# YwqK family antitoxin: minibinder design notes

The most distinctive feature of this site is a histidine on an exposed loop, bordered by an aspartate and a phenylalanine, which a binder can grip from several directions. It belongs to a YwqK family antitoxin from Planctomycetota, the protective half of a toxin-antitoxin system; the chain shown may be a single domain. The binder is a 68-residue helical minibinder.

Target sequence: MDAKWLDRDRIDTEIRTVDFSTLIYDHDFGIYCCHGEPFTGVSCGRHADGKLQSIVHHAEGQITGVSVAWYPNGQIKHYSEMHSDTLHGLHMEWANDGTKSTEQRYRRGELLTA

Starting binder sequence: MEDLDNMTEEELIEYLMEEFEEIVKEGKEKGSKPKNILKQIKFIFIEFGINTNVKEKLLSKIDEILKE

Predicted complex (target, then binder):
């Protein structure tokens, strides 16, 4: 995992996002759209204090790339590598105190055991 | 937004299942296929960083309501 994802404030400064509430789900194709087009870019959610809650990378309306969530205190909570709405790559979880609780790898949605 | 990070696991599961039931109801009203309703729900796991243990319990419950 790139260490930059640990720095929530830097990510908020360096990555341009749209609020995920502005995306519209297309129920026929099962994809997220922006202004009637399949969304390619980065969406975000924010905590009540305006700090990043999460970011999600999209390609052609599907989740593809890095997805990250942070606790309100700024500690990284969740990291996932995604391809076509499916876990593909590294997946990590942490407790609020920064203790890593999960580190797993997936291939096409399946947990790799070794 | 609700403060999901201060909920117990049981409270979180109950809260999210209420949201998911609404998503399923709306999706069925719009003629959405079960797989697309499930994709919409799975985005919430990513958005809120729902841990794997809670996610697996939620998916068991979601599969039941999608069969209806």
């Amino acid at each position: 995992m790139d260490a930059k994802w640990l720095d929530r404030d830097r990510i908020d400064t360096e990555i341009r996002t749209v609020d995920f509430s502005t995306l519209i789900y297309d129920h026929d194709f099962g994809i997220y759209c922006c202004h009637g087009e399949p969304f390619t870019g980065v969406s975000c959610g924010r905590h009540a204090d305006g700090k990043l809650q999460s970011i999600v990378h999209h390609a052609e309306g599907q989740i593809t790339g890095v997805s990250v969530a942070w606790y309100p205190n700024g500690q990284i909570k969740h990291y996932s590598e995604m391809h076509s709405d499916t876990l593909h790559g590294l997946h990590m979880e942490w407790a609020n105190d920064g203790t890593k609780s999960t580190e797993q790898r997936y291939r096409r949605g399946e947990l790799l055991t070794a | 937004m609700e403060d999901l990070d201060n909920m117990t696991e049981e409270e979180l599961i109950e809260y999210l299942m209420e949201e998911f039931e609404e998503i399923v109801k709306e999706g069925k009203e719009k003629g959405s296929k079960p797989k697309n309703i499930l994709k919409q729900i799975k985005f919430i796991f990513i958005e809120f960083g729902i841990n794997t243990n809670v996610k697996e319990k939620l998916l068991s419950k979601i599969d039941e309501i999608l069969k209806e």

The histidine is H27 of the target. In the starting design, binder K30 and S32 contacted it, and N36 hydrogen-bonded to its backbone. Further along binder helix 2, K39 paired with target D85, while F43 lay against a mostly greasy group: F20, Y32, V56, H58 and I63. The backbone of E47 bonded to Q53 and S54. At the edges, binder D5 met Y71, P72 and K77, and T52 bonded to H91 and E93.

All structures and outcomes below were computed from modelled complexes; nothing was measured. Each variant was compared with the template, the best design up to that point.

## 1. D5E, K30W, N51T

This variant combined D5E and N51T in loops with K30W in helix 1. It was predicted to bind much more weakly, so the template stayed. D5 had touched Y71 and P72 and formed a salt bridge with K77, K30 had covered H27, and N51 had only grazed E93. The model gave no reliable placement for the new side chains. K30W replaced a charged chain with a bulky aromatic one, which may have contributed, but the three changes cannot be separated.

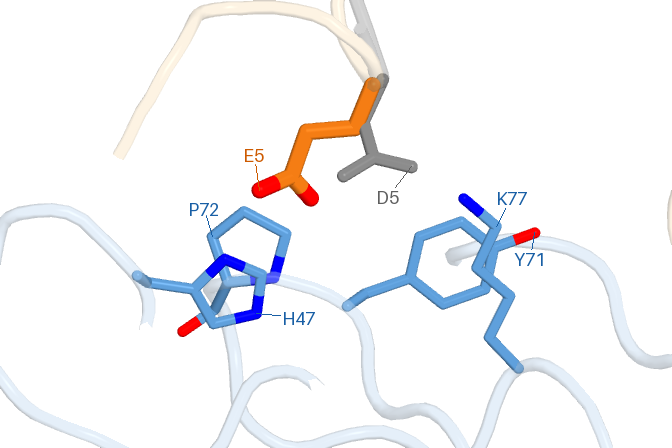
Close-up of D5E laid onto the earlier design's pose, with the old side chain gray, the new one orange and target residues H47, Y71, P72 and K77 blue. Only one of the repeated predictions is pictured each time, with dashes for its possible hydrogen bonds; the discussion ignores those that don't recur across predictions.

## 2. S32L, Q40H, I46V

S32L sat in the loop before helix 2, and Q40H and I46V within that helix. Computed binding went down sharply, and the template was kept. L32 still touched H27 but lost the hydrogen bond S32 had made, as expected of a nonpolar side chain. H40 kept Y25 and gained a bond to H27. V46 left M82 for V56 and I63, while the unchanged F43 lost F20 and V56. No single change can be blamed.

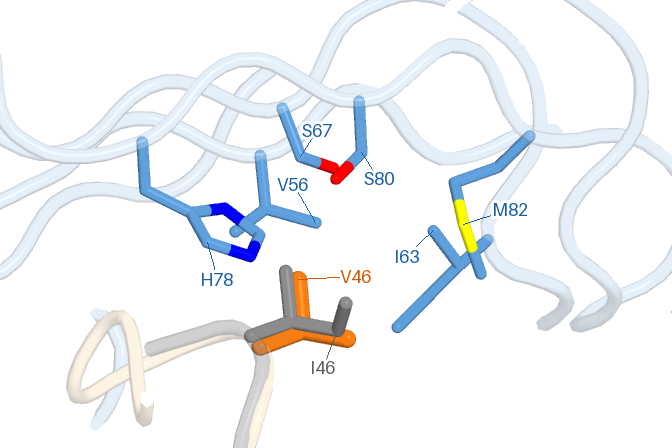
Close-up of I46V with target residues V56, I63, S67, H78, S80 and M82.

## 3. F48S

Here one residue in helix 2 changed, F48S. The predicted effect was strongly negative, and the template did not move. F48 had rested on Q53, while its backbone hydrogen-bonded to K77. With serine, no trustworthy interface was modelled. Since this was the only change, the loss belongs to it: a small polar side chain probably could not replace the bulk of the aromatic ring.

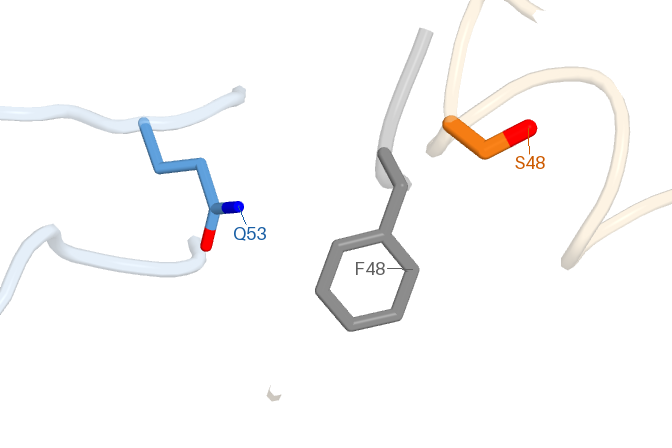
Close-up of F48S with target residue Q53.

## 4. D5F, N36Y, K39V

D5F altered the N-terminal loop, and N36Y and K39V the first half of helix 2. The combination was computed to be highly unfavorable and was not carried forward. The template's D5 and K39 formed salt bridges with K77 and D85, and N36 bonded to Y25, H27 and D28 while resting on G30. None of the replacements was placed with confidence. Phenylalanine and valine carry no charge, so both salt bridges were probably forfeited, though the share of each change is unknown.

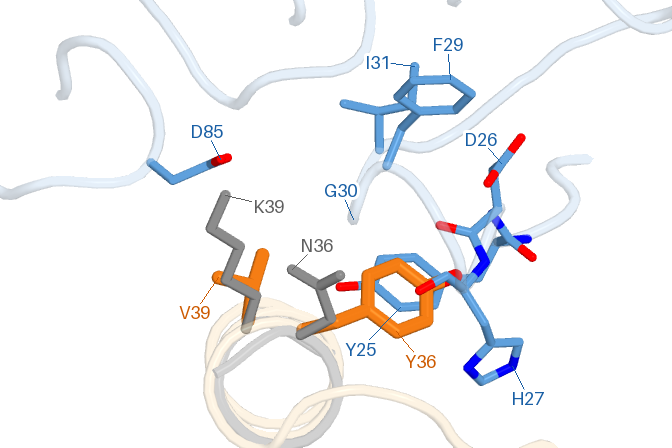
Close-up of N36Y and K39V laid onto the earlier design's pose, with target residues Y25, D26, H27, F29, G30, I31 and D85.

## 5. I46D, E47Q, F48L

Three neighbors in helix 2 changed together: I46D, E47Q and F48L. Predicted affinity fell clearly, and the template stood. I46 had packed against M82; D46 lay near S67 instead. Q47 kept F20 and the backbone bond to S54 but lost the one to Q53. L48 kept its backbone bond to K77 without touching Q53. A charged aspartate is a poor substitute for isoleucine beside methionine, a plausible but unisolated cause.

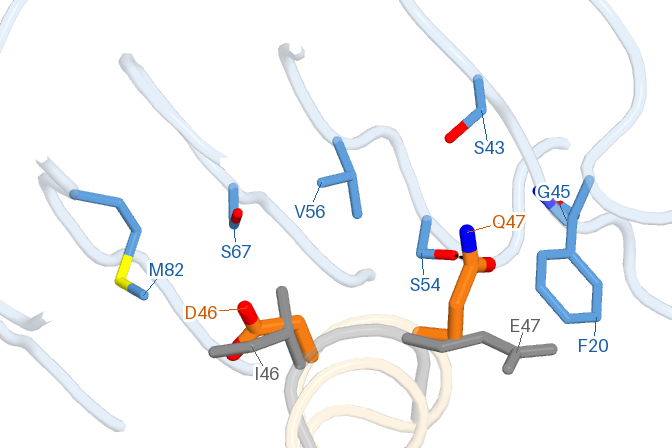
Close-up of I46D and E47Q with target residues F20, S43, G45, S54, V56, S67 and M82.

## 6. K30R, E47Q, T52L

This variant joined K30R in helix 1, E47Q in helix 2 and T52L in helix 3. It was predicted to bind far more weakly, leaving the template in place. R30 still covered H27, and Q47 kept every contact E47 had made. The clearest loss was at position 52, where the side-chain bonds to H91 and E93 vanished and only the backbone bond to E93 remained. Leucine cannot hydrogen-bond through its side chain, which may explain part of the drop.

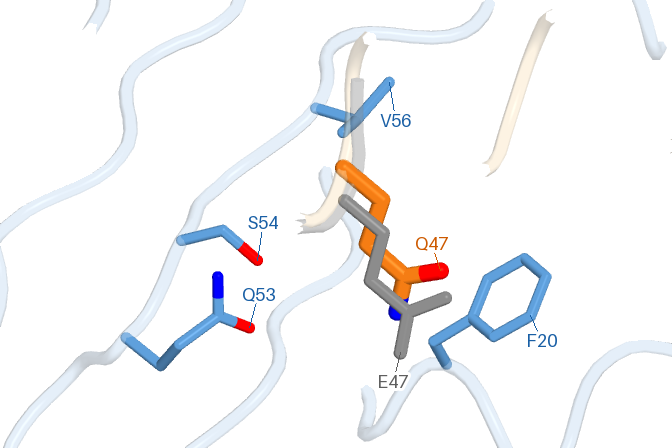
Close-up of E47Q with target residues F20, Q53, S54 and V56.

## 7. K39A, E47A, I50M

K39A and E47A shortened two helix 2 side chains, and I50M altered the loop after it. Computed binding dropped heavily, and the template was retained. K39 had paired with D85, E47 had covered F20 and bonded through its backbone to Q53 and S54, and I50 had only brushed H78. The model settled on no dependable interface. Alanine cannot pair with D85, a likely contributor, but the three effects remain entangled.

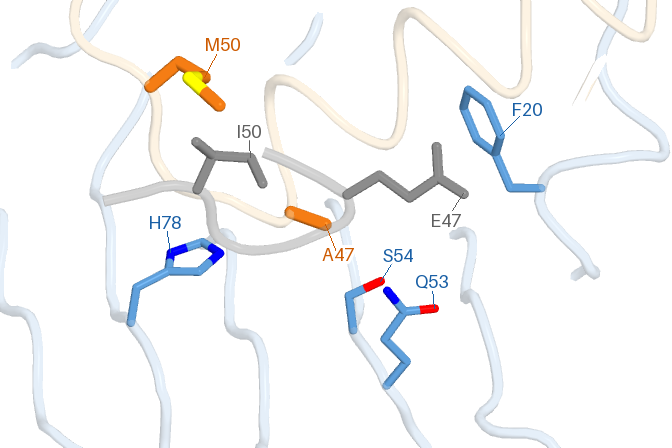
Close-up of E47A and I50M with target residues F20, Q53, S54 and H78.

## 8. E47R

A single change in helix 2, E47R, reversed the charge at that position. The predicted effect was positive, a plain gain, and this variant became the new template. The recorded contacts were the same before and after: the side chain lay on F20, and the backbone bonded to Q53 and S54. They therefore do not explain the improvement. The swap from negative to positive charge may matter, but no charged partner was seen.

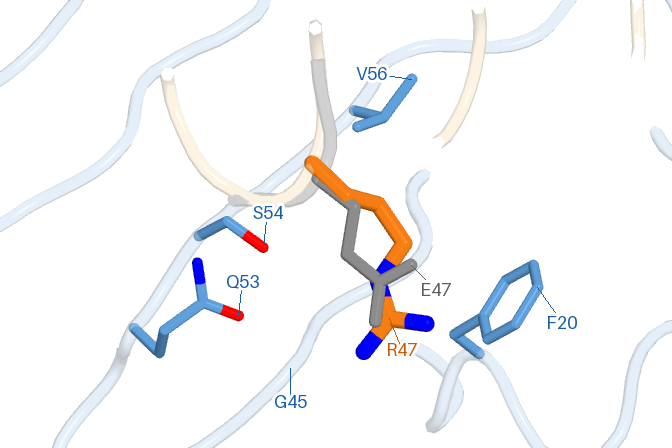
Close-up of E47R with target residues F20, G45, Q53, S54 and V56.

## 9. F48Y

F48Y added a hydroxyl to the aromatic ring in helix 2. Predicted affinity was essentially unchanged, so the template kept R47 and F48. Y48 lost the contact with Q53 but held the backbone bond to K77. Nearby, K39 gained a bond to the backbone of G30 and closer contact with D85. Tyrosine preserves the aromatic ring, which may be why it was tolerated.

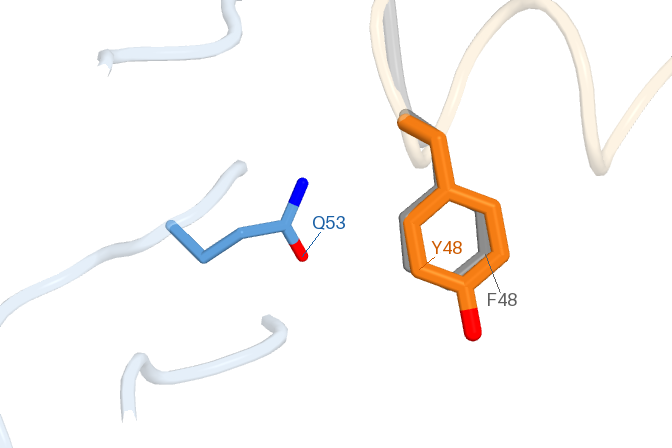
Close-up of F48Y with target residue Q53.

## 10. Q40E, R47Y, F48P

Three helix 2 positions changed at once: Q40E, R47Y and F48P. The variant was computed to be very unfavorable and was set aside. E40 stayed on Y25, and P48 kept its backbone bond to K77. Y47 spread over F20, S43, C44 and V56 and bonded to S43, but its backbone bond to Q53 was lost. F43 meanwhile lost F20 and V56, perhaps crowded out by the new aromatic ring. More contacts at one position did not mean a better interface overall.

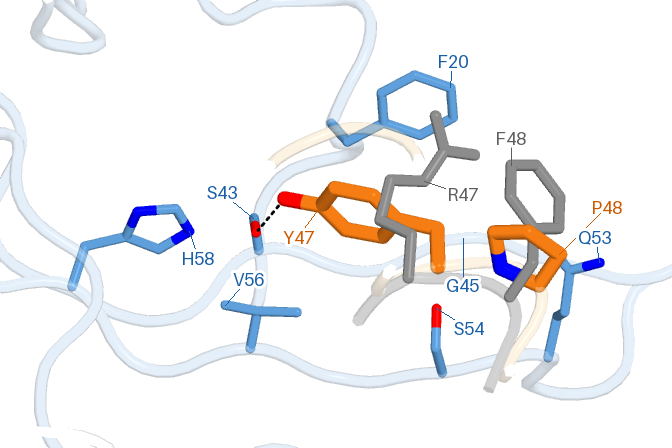
Close-up of R47Y and F48P with target residues F20, S43, G45, Q53, S54, V56 and H58.

## 11. S32A, F43V, N51S

S32A and N51S changed two loops, and F43V the middle of helix 2. The variant was predicted to bind more tightly, by a plain margin, and became the template. A32 still touched H27 but lost the serine's hydrogen bond, while Q40 gained one to the same residue. V43 kept F20, Y32 and I63 and gave up V56 and H58. S51 merely grazed E93, as N51 had. The smaller valine may have suited the greasy patch, but the credit is shared.

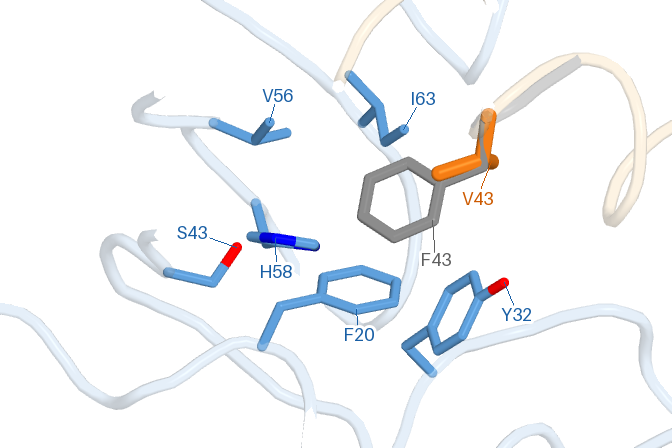
Close-up of F43V with target residues F20, Y32, S43, V56, H58 and I63.

## 12. Q40P

Q40P placed a proline in helix 2. Computed binding neither rose nor fell appreciably, and the template remained. P40 stayed against Y25 but lost the hydrogen bond to H27, which its side chain cannot make. R47 also lost its backbone bond to S54, while K39 gained contact with Y25, G30 and Y32. Those gains may have offset the losses. Proline often disrupts helices, so this neutral prediction deserves caution.

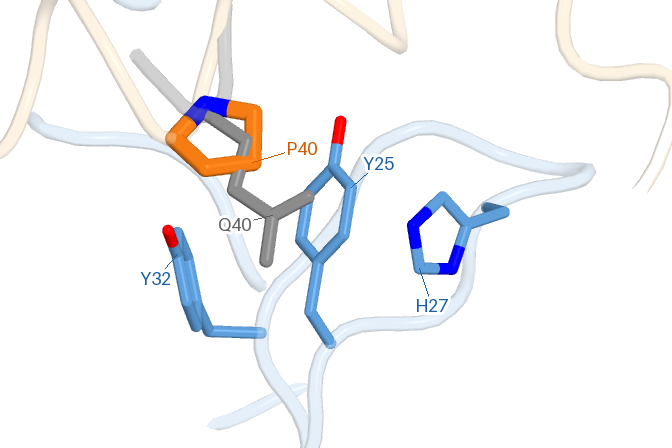
Close-up of Q40P with target residues Y25, H27 and Y32.

## 13. E2K

E2K reversed a charge near the binder's N-terminus. The predicted effect was close to nil, and the template was unchanged. Neither E2 nor K2 made a lasting contact with the target, so even a full charge reversal probably had little to act on.

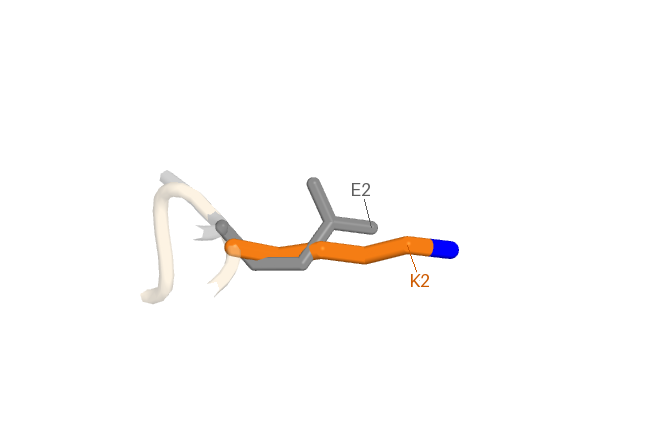
Close-up of E2K, with no target residue close enough to be drawn.

## 14. A32L

A32L enlarged the loop residue beside H27. Predicted affinity fell plainly, and A32 was kept in the template. L32 still touched H27, but K30 no longer did. Other contacts appeared: K33 to the backbone of D28, N36 to H27 and T52 to H91. As the only change, leucine carries the loss, and its extra bulk probably displaced K30.

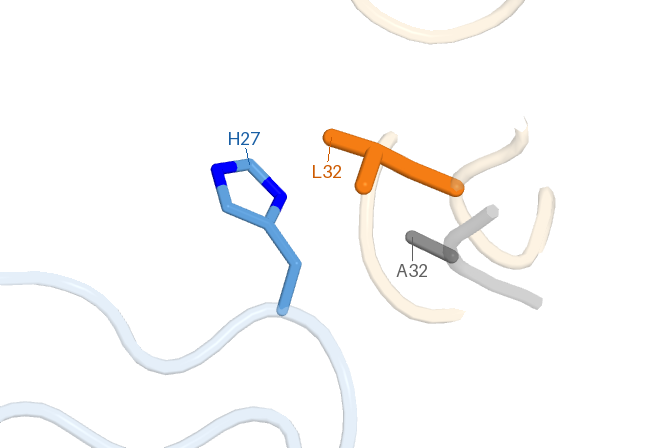
Close-up of A32L with target residue H27.

## 15. A32S

A32S returned the original serine to the loop. Computed binding held level, so the template kept alanine. S32 regained its hydrogen bond to H27, while Q40 lost its own. One polar contact seemingly replaced another. Because undoing S32A cost nothing, that change was probably not the main source of the gain it had shared with F43V and N51S.

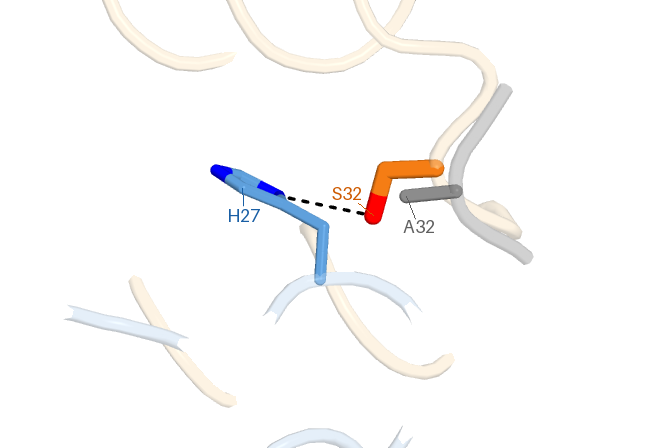
Close-up of A32S with target residue H27.

## 16. A32G

A32G removed the last of the side chain at this loop position. The variant was predicted to bind about as well as the template, which stayed as it was. G32 only skimmed H27, and K39 gained contact with G30. Contact from residue 32 itself seems to matter little, provided the residue is small.

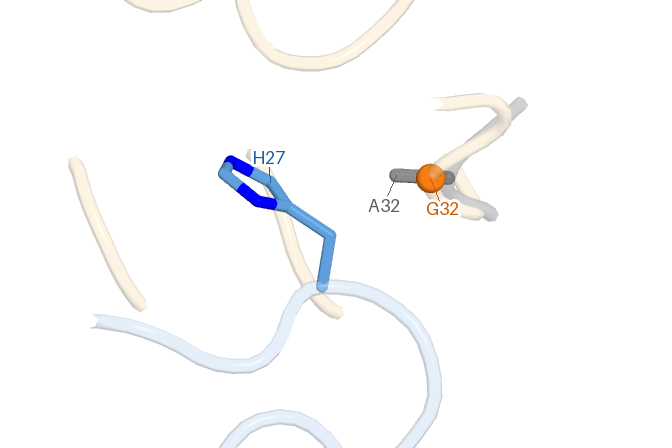
Close-up of A32G with target residue H27.

## 17. V43F, T52L, K55E

V43F restored phenylalanine in helix 2, while T52L and K55E altered helix 3. The set was computed to be unfavorable, by a plain margin, and the template held. F43 recovered V56 and H58 in addition to F20, Y32 and I63. L52 touched H91 and Y106 but lost its side-chain bond to E93, as a nonpolar residue would. K55 had only brushed L87, and E55 made no lasting contact. The added greasy contact did not rescue the combination.

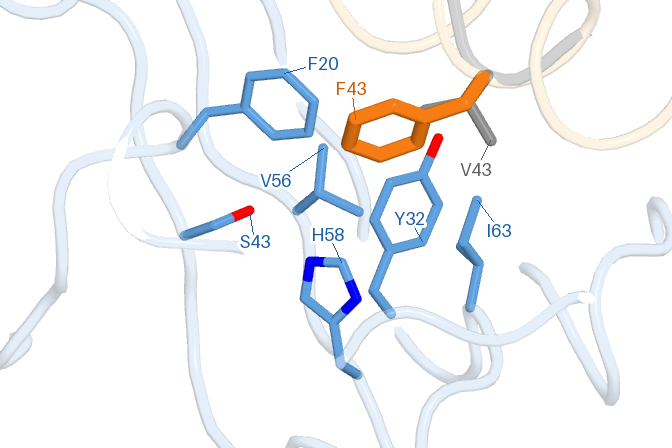
Close-up of V43F with target residues F20, Y32, S43, V56, H58 and I63.

## 18. K28R, V43F, T52L

K28R in helix 1 accompanied V43F and T52L. Computed binding went down plainly, and the template was not replaced. Residue 28 made no lasting contact as lysine or arginine. F43 again reached V56 and H58, and L52 again lost the side-chain bond to E93 while touching H91. That loss of a polar partner is a reasonable suspect, but V43F was present as well.

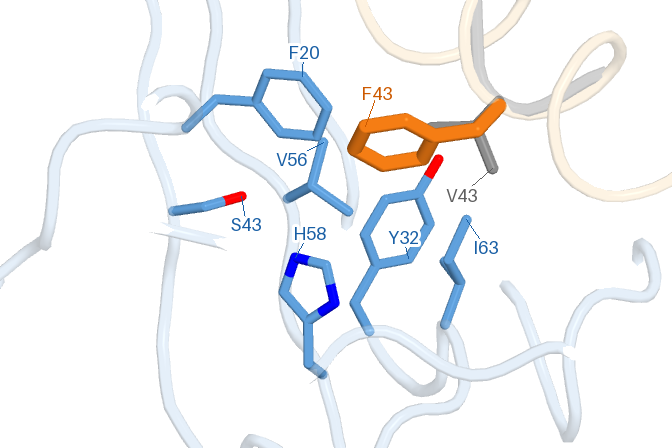
Close-up of V43F with target residues F20, Y32, S43, V56, H58 and I63.

## The best design

The best design was the template from S32A, F43V and N51S, which also carried E47R. It was predicted to bind better than the starting design, and its interface was modelled with confidence.

Final binder sequence: MEDLDNMTEEELIEYLMEEFEEIVKEGKEKGAKPKNILKQIKVIFIRFGISTNVKEKLLSKIDEILKE

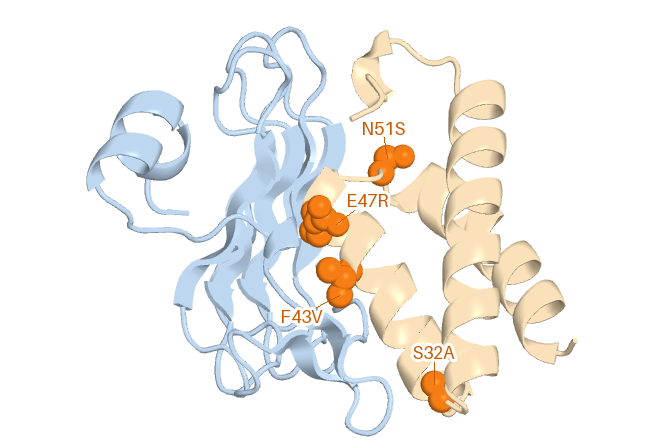
The whole final complex, with the target pale blue, the binder pale orange and side chains that differ from the start as orange spheres.

## What this target wants from a binder

The predictions favored a helix 2 that runs from the H27 loop to Q53 and K77. Next to H27, position 32 wanted a small residue: alanine, serine and glycine were nearly equivalent, whereas leucine was worse on its own. At position 40, contact with Y25 sufficed, and the side-chain bond to H27 was dispensable.

Position 48 called for an aromatic residue. Phenylalanine and tyrosine scored alike, and serine alone was very damaging. At position 47, arginine was favored over glutamate, though the contacts do not say why. Position 43 needed a nonpolar side chain against F20, Y32 and I63. Valine appeared in the best design, but its advantage over phenylalanine was never isolated.

Other lessons are more tentative, because the changes came in groups. Keeping D5 near K77, K39 opposite D85 and N36 on the H27 loop looked prudent, as every set that altered them fared much worse. The same caution applied to a greasy residue at 46, near M82, and to threonine at 52, whose side chain bonds to E93. The predictions advised against bulk at 32, a small polar residue at 48, and trading polar or charged partners for greasy side chains. Residues that never reached the target, such as E2, offered little to gain.